Changing a nanobody's side chains against a HEPN domain-containing protein

The target is a HEPN domain-containing protein from Thermoplasmata, possibly a single domain of it: MVEKKATSYSVEDAIKIADEIMKLGKDKKYNLGAFIHGLIFAQEYAIYSYKVPQQQIAIIKRDCHKYFKNINNQKKP

The starting nanobody, numbered sequentially like the target, is: DVQLVESGGGLVQPGGSLRLSCAASESSIKDYAMAWYRQGPGEQRELVAVILSLGVTLYADSVKGRFTISRDNAKNMVYLLMSNLRPEDTAVYYCNRLKGEPWGQGTQVTVSS

Predicted complex (target, then binder):
């Protein structure tokens, strides 16, 4: 029996990775503009290197947007 | 390995409030995303709220606007303030690092008349 663990992940895995990346940027004290630009470069590099289908990218982006929309709705003074 | 102890659960009427606490020891939580999960009777454990290492918070749709996660890194504590509680919030609540192990014993929250 073959398990497909290499392609199986949860949104929690992605959130954890994103948090680690953002913390790295703060700890290294990167210039903010360079850091943001570098993140977009890394995204494009990954899409190119792993040949990520456009349909999958669109789904992932929509999913991520929902999470940040929920953040804004929870903010209170 | 971080050790986590949940507390603050209890019996509360619908519409009530509770504040859960998560005491961490053995290791600091400051560099980790921390989360509250819950498991109702006969259900899978589900993510309720996350607080990221830099302070951003995320919530499940079922609790947004009612629950507030917070952290105190100096005291190595995570909190969940639950307001306007409903019977469907009845569950054992667990604190952990996001995607972390092992699990603590949890703290029971029961919302009933």
């Amino acid at each position: 029996m073959v398990e497909k663990k290499a392609t199986s992940y949860s949104v929690e895995d992605a959130i954890k990775i994103a948090d680690e990346i953002m913390k790295l940027g703060k700890d290294k004290k990167y210039n903010l503009g360079a850091f943001i630009h570098g993140l977009i470069f890394a995204q494009e590099y990954a899409i190119y290197s792993y040949k990520v289908p456009q349909q999958q990218i669109a789904i992932i982006k929509r999913d991520c947007h929902k999470y940040f929309k929920n953040i804004n709705n929870q903010k209170k003074p | 390995d971080v050790q986590l102890v949940e507390s603050g659960g209890g019996l509360v009427q619908p519409g009530g409030s509770l504040r859960l606490s998560c005491a961490a020891s053995e290791s600091s939580i400051k560099d980790y995303a921390m989360a509250w999960y819950r498991q109702g009777p006969g259900e899978q454990r589900e993510l309720v709220a996350v607080i990221l290492s830099l302070g951003v918070t995320l919530y499940a749709d079922s609790v947004k606007g009612r629950f507030t996660i917070s952290r105190d890194n100096a005291k190595n504590m995570v909190y969940l303030l639950m307001s306007n509680l409903r019977p469907e919030d009845t569950a054992v609540y667990y604190c952990n690092r996001l995607k972390g192990e092992p699990w603590g014993q949890g703290t029971q929250v029961t919302v009933s008349s």

All structures and binding changes here are computed, and none is measured in the lab.

If the binder is given S53T/Y59F, it is predicted to bind the target about as well as before. In CDR2, threonine keeps the hydrogen bonds that S53 makes to target D19 and adds some packing, while F59 only grazes target Y67 and N70. The starting design remains the template, the best design so far.

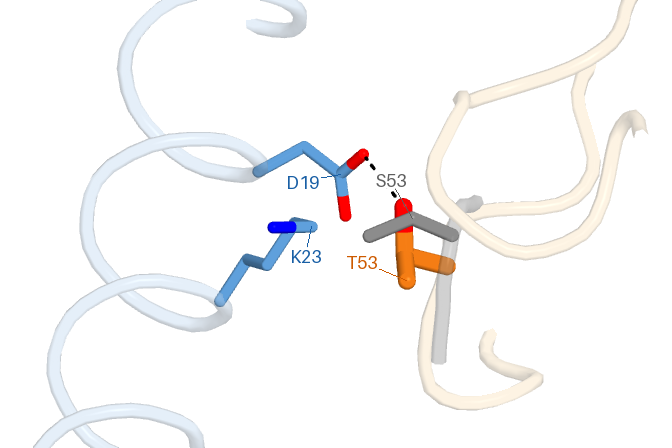
S53T near target D19 and K23, with the old side chain gray, the new one orange and target residues blue. Dashes in these pictures mark polar contacts in a single prediction; some don't hold up in repeat predictions, and the text doesn't count them.

On this prediction, L58W/Y59W would make binding stronger. L58 rests against target I15 and I71, whereas W58 lies against Y67, N70 and I71 and hydrogen-bonds to the Y67 backbone. Y59 has no steady contact, but W59 meets target N70 and N72 and hydrogen-bonds to N70. Binder T57 and K64 gain hydrogen bonds too. The broad rings seem to settle CDR2 along this stretch, and the pair enters the template.

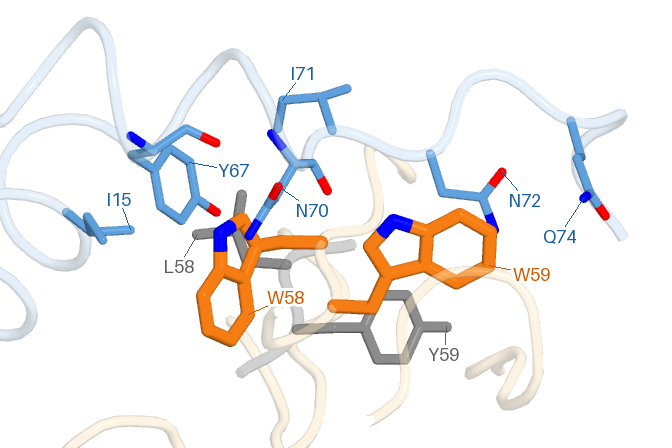
L58W/Y59W with target I15, Y67, N70, I71 and N72.

From what the model says, A33R likely diminishes binding greatly. The small CDR1 alanine sits against target D19. Arginine might seem a natural partner for that acid, but the mutant cannot be placed reliably on the target, perhaps because a long side chain has no room. A33 stays.

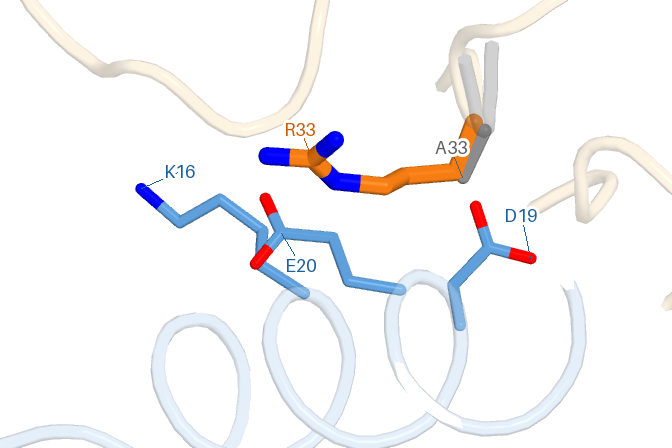
A33R with target K16, D19 and E20.

Here T57P is examined, and predicted binding is diminished by it. The backbone of binder T57 hydrogen-bonds to that of target N72. Proline, which has no backbone NH, loses this link, and neighboring W58 and W59 each lose a hydrogen bond. A new W59 contact with target Q74 evidently does not compensate, so T57 is kept.

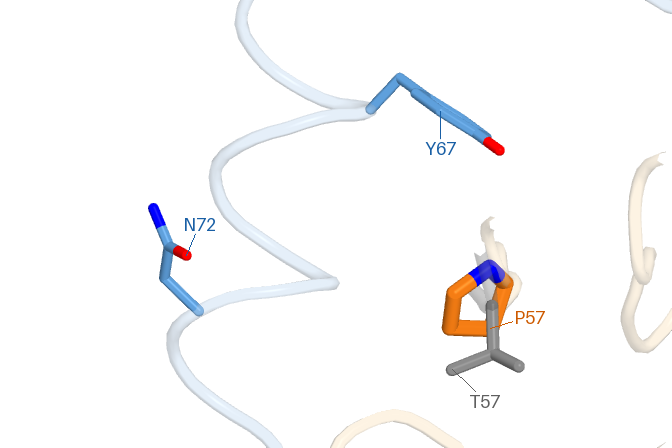
T57P with target Y67 and N72.

If the binder is given L52K/L98F, it is expected to bind far worse. In the template, L52 touches target D19, and L98 in CDR3 nestles against E12, I15 and K16. The mutant has no dependable bound arrangement, so contacts cannot show whether the new charge or the larger ring is responsible. Both are dropped.

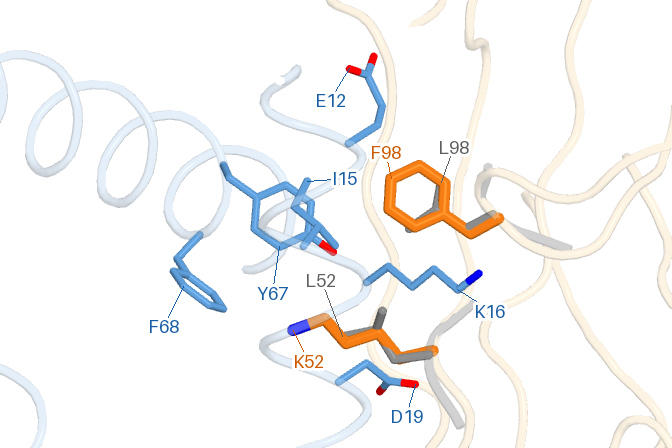
L52K/L98F with target E12, I15, K16, D19, Y67 and F68.

On this prediction, G55S/L98F would make binding much weaker. Binder G55 hardly reaches target K76, and again the complex is too uncertain to read. L98F is common to this mutant and the previous one, which suggests that a ring fits poorly there, though it is never tested alone. The template is unchanged.

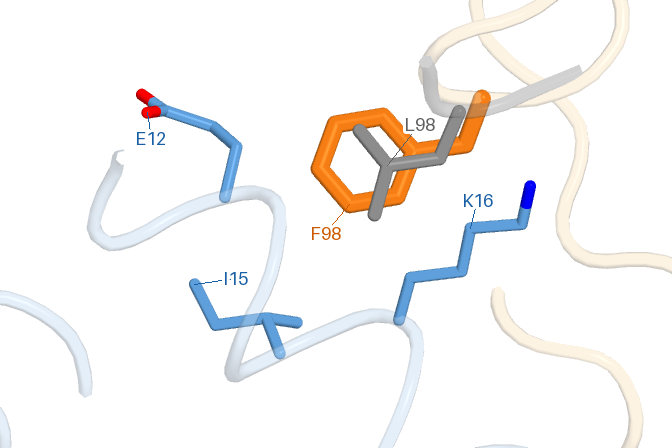
L98F with target E12, I15 and K16.

From what the model says, L52W likely enhances binding. Leucine contacts only target D19, but tryptophan also spreads over I15, A18, Y67 and F68 and hydrogen-bonds to Y67. It appears to fill a largely hydrophobic patch between helices that leucine leaves uncovered. W52 joins the template.

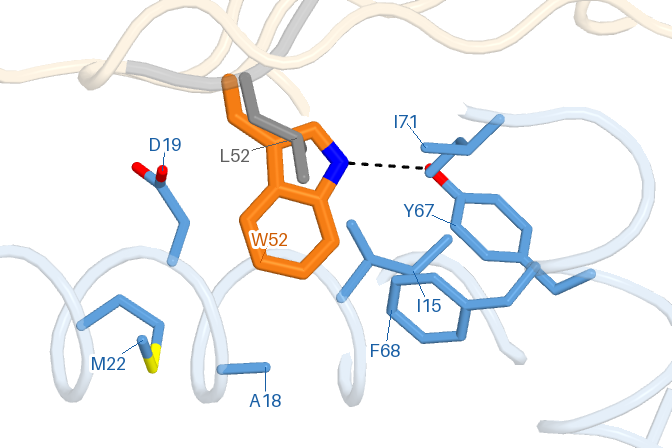
L52W with target I15, A18, D19, Y67 and F68.

Next D31N/W58E is examined, and predicted binding is sharply diminished. Asparagine removes the charge of binder D31, which lies against target K23, and glutamate replaces the ring resting on Y67, N70 and I71. Either could be costly, and the mutant finds no convincing position on the target. Neither is retained.

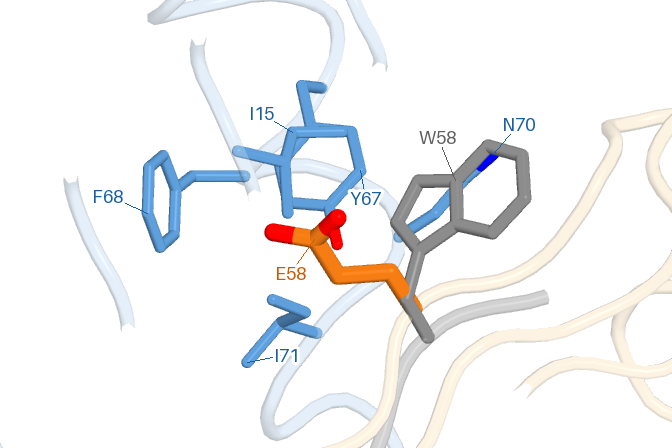
W58E, laid onto the template's pose, with target Y67, N70 and I71.

If the binder is given Y32K, it is predicted to bind no differently. Both tyrosine and lysine at this CDR1 position merely brush target D19. A positive charge near an acid apparently earns little without close contact, and Y32 stays.

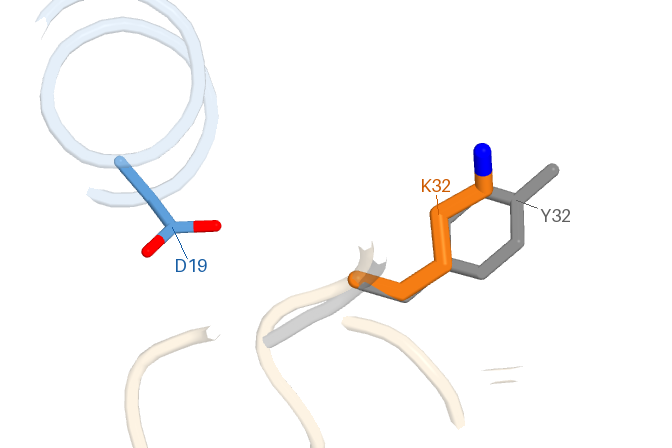
Y32K with target D19.

On this prediction, W52V/L54Q would make binding far weaker. Valine is much too short to cover the patch under binder W52, and glutamine puts a polar group where L54 leans on target M22, K23 and K26. Lost hydrophobic contact is a plausible cause, but no reliable complex emerges and the changes cannot be separated. Both are discarded.

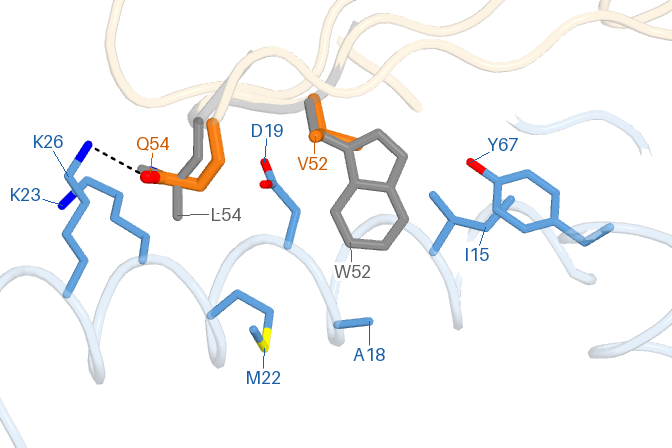
W52V/L54Q with target I15, A18, M22, K23, K26 and Y67.

From what the model says, W59Y likely diminishes binding. Restoring the original tyrosine preserves backbone hydrogen bonding with target N70 but loses the packing against it. This suggests that the larger ring contributes in its own right, and the template keeps W59.

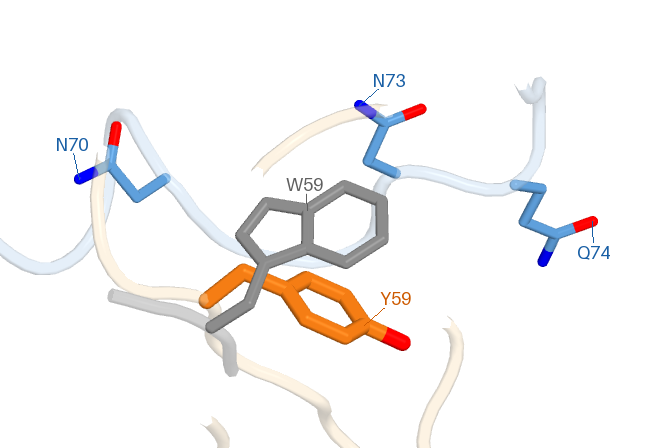
W59Y with target N70, N73 and Q74.

Here V56M/L98I is examined, and predicted binding is enhanced. Binder V56 touches target I71, and the longer, flexible methionine reaches F68 as well. I98 meets the same target residues as leucine: E12, I15 and K16. The added hydrophobic contact may explain the gain, but so may a better fit of isoleucine. Both pass into the template.

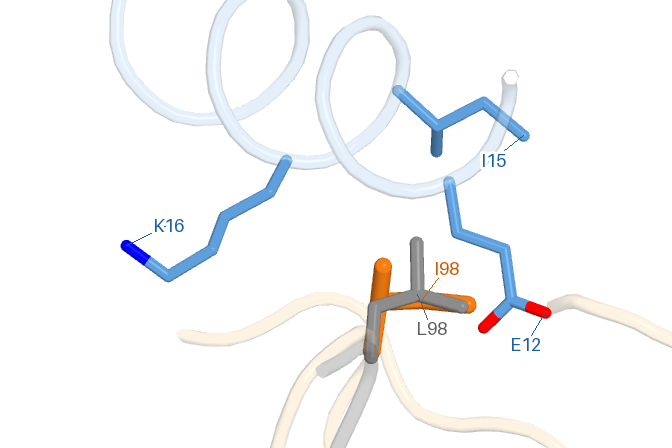
L98I with target E12, I15 and K16.

If the binder is given I98A, it is predicted to bind worse. Alanine scarcely reaches target E12, I15 and K16, and binder framework residue Y37 loses its hydrogen bond and packing with E12. A medium-sized aliphatic side chain seems both to fill this site and to support nearby contacts. I98 remains.

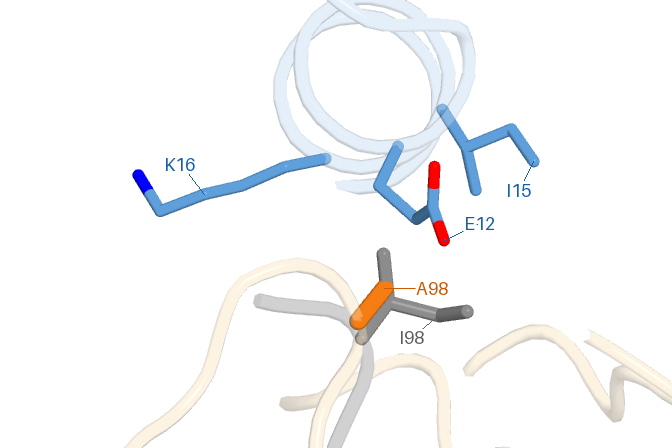
I98A with target E12, I15 and K16.

On this prediction, L54F would make binding much weaker. Leucine lies against target M22, K23 and K26, while phenylalanine holds only M22. The rigid ring probably fits poorly among the lysines' hydrocarbon stems, so being hydrophobic is not enough. L54 is kept.

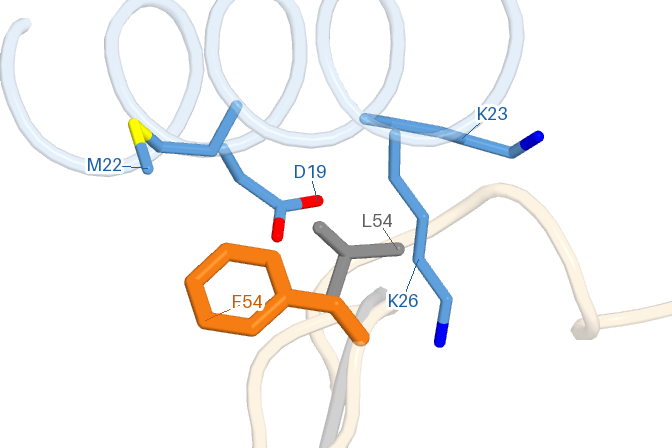
L54F with target M22, K23 and K26.

From what the model says, W58F likely diminishes binding. Phenylalanine still rests on target Y67 and N70 but lacks tryptophan's ring NH, and the hydrogen bond to the Y67 backbone disappears. Binder W59 also loses a hydrogen bond to N70. Position 58 seems to benefit from a donor as well as a ring, and W58 stays.

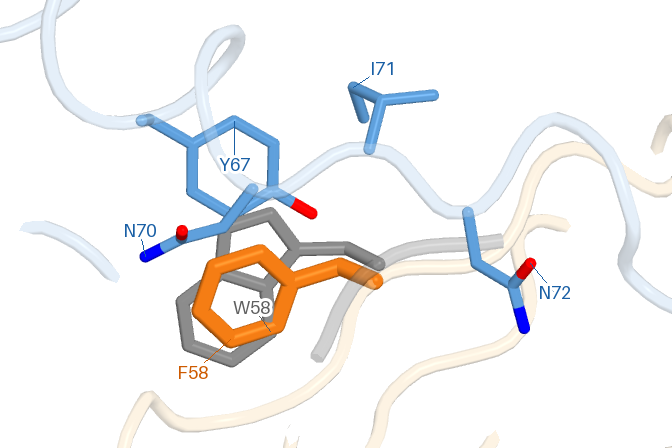
W58F with target Y67, N70, I71 and N72.

Now D31N/A33N is examined, and predicted binding is greatly diminished. In the template, D31 forms a salt bridge with target K23, and A33 sits against D19, hydrogen-bonding to it through the backbone. The mutant's placement is unreliable. Lost charge, crowding at position 33, or both could be the reason, and neither change is adopted.

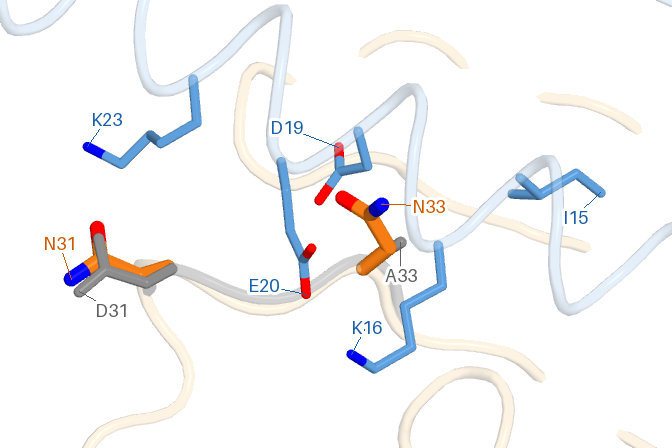
D31N/A33N, laid onto the template's pose, with target K16, D19, E20 and K23.

If the binder is given D31G/L54I, it is expected to bind worse. Glycine gives up the salt bridge to target K23, whereas isoleucine keeps leucine's contacts with M22, K23 and K26. That points toward the missing acid, although an effect of isoleucine's different branching cannot be excluded. The template stands.

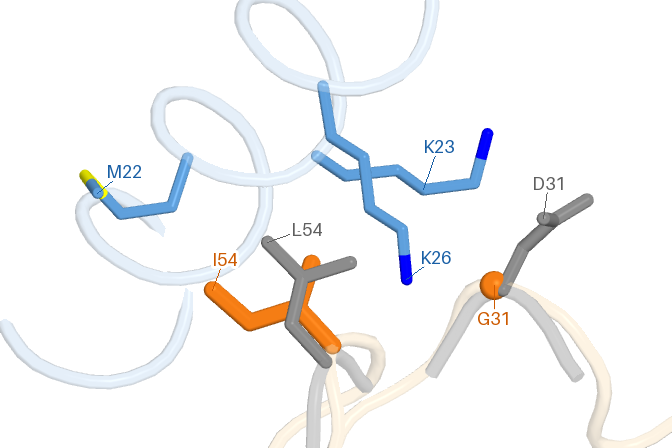
D31G/L54I with target M22, K23 and K26.

On this prediction, W59T/I98R would make binding far weaker. Threonine removes the ring lying against target N70 and N72. Arginine brings a long, charged side chain to a site bordered by target I15 and K16, despite the acidic E12 nearby. With no trustworthy complex, the loss cannot be assigned to either, and both are left out.

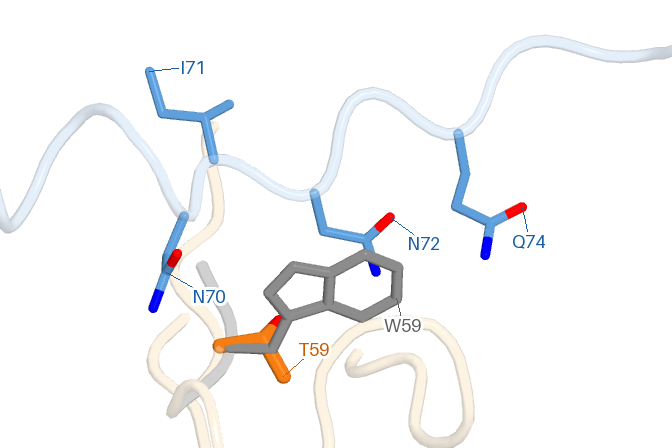
W59T, laid onto the template's pose, with target N70, I71, N72 and Q74.

The best design overall carries L52W/V56M/L58W/Y59W/L98I. It is predicted to bind far better than the starting nanobody, with a confidently modelled interface. Its sequence is: DVQLVESGGGLVQPGGSLRLSCAASESSIKDYAMAWYRQGPGEQRELVAVIWSLGMTWWADSVKGRFTISRDNAKNMVYLLMSNLRPEDTAVYYCNRIKGEPWGQGTQVTVSS

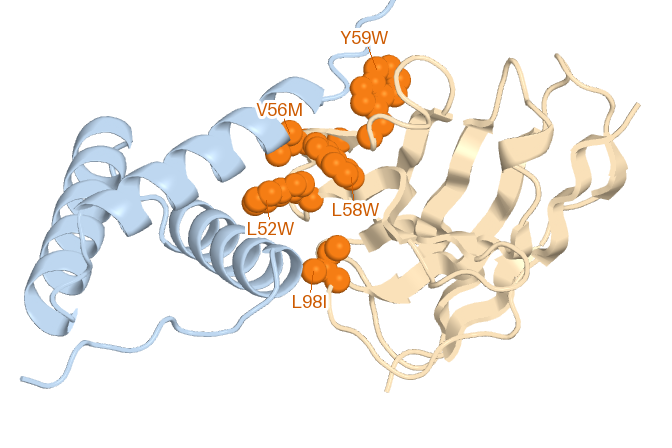
The final complex, with the target pale blue, the binder pale orange and side chains that differ from the start as orange spheres.

Against this target, the predictions favor a CDR2 rich in large hydrophobic side chains. Tryptophan at binder position 52 covers target I15, A18, D19 and Y67. At 58 it offers packing and a hydrogen bond to the Y67 backbone, and at 59 it covers N70 and N72. Methionine at 56, favored together with isoleucine at 98, reaches target F68 and I71. Position 57 needs a backbone free to hydrogen-bond with target N72.

Elsewhere the predictions favor moderate or small side chains: leucine at binder 54 against target M22, K23 and K26, isoleucine or leucine at 98 against E12, I15 and K16, and alanine at 33 beside D19. Polar contacts complete the interface, with binder D31 paired to target K23, S53 to D19, Y37 to E12 and K99 to D13, though the last two binder residues are never varied.

The changes to avoid are proline at 57, smaller rings at 58 or 59, phenylalanine at 54, arginine at 33 and alanine at 98. Removing the acid at 31 or placing a bulky residue at 98 also looks unfavorable, though that evidence comes only from paired changes.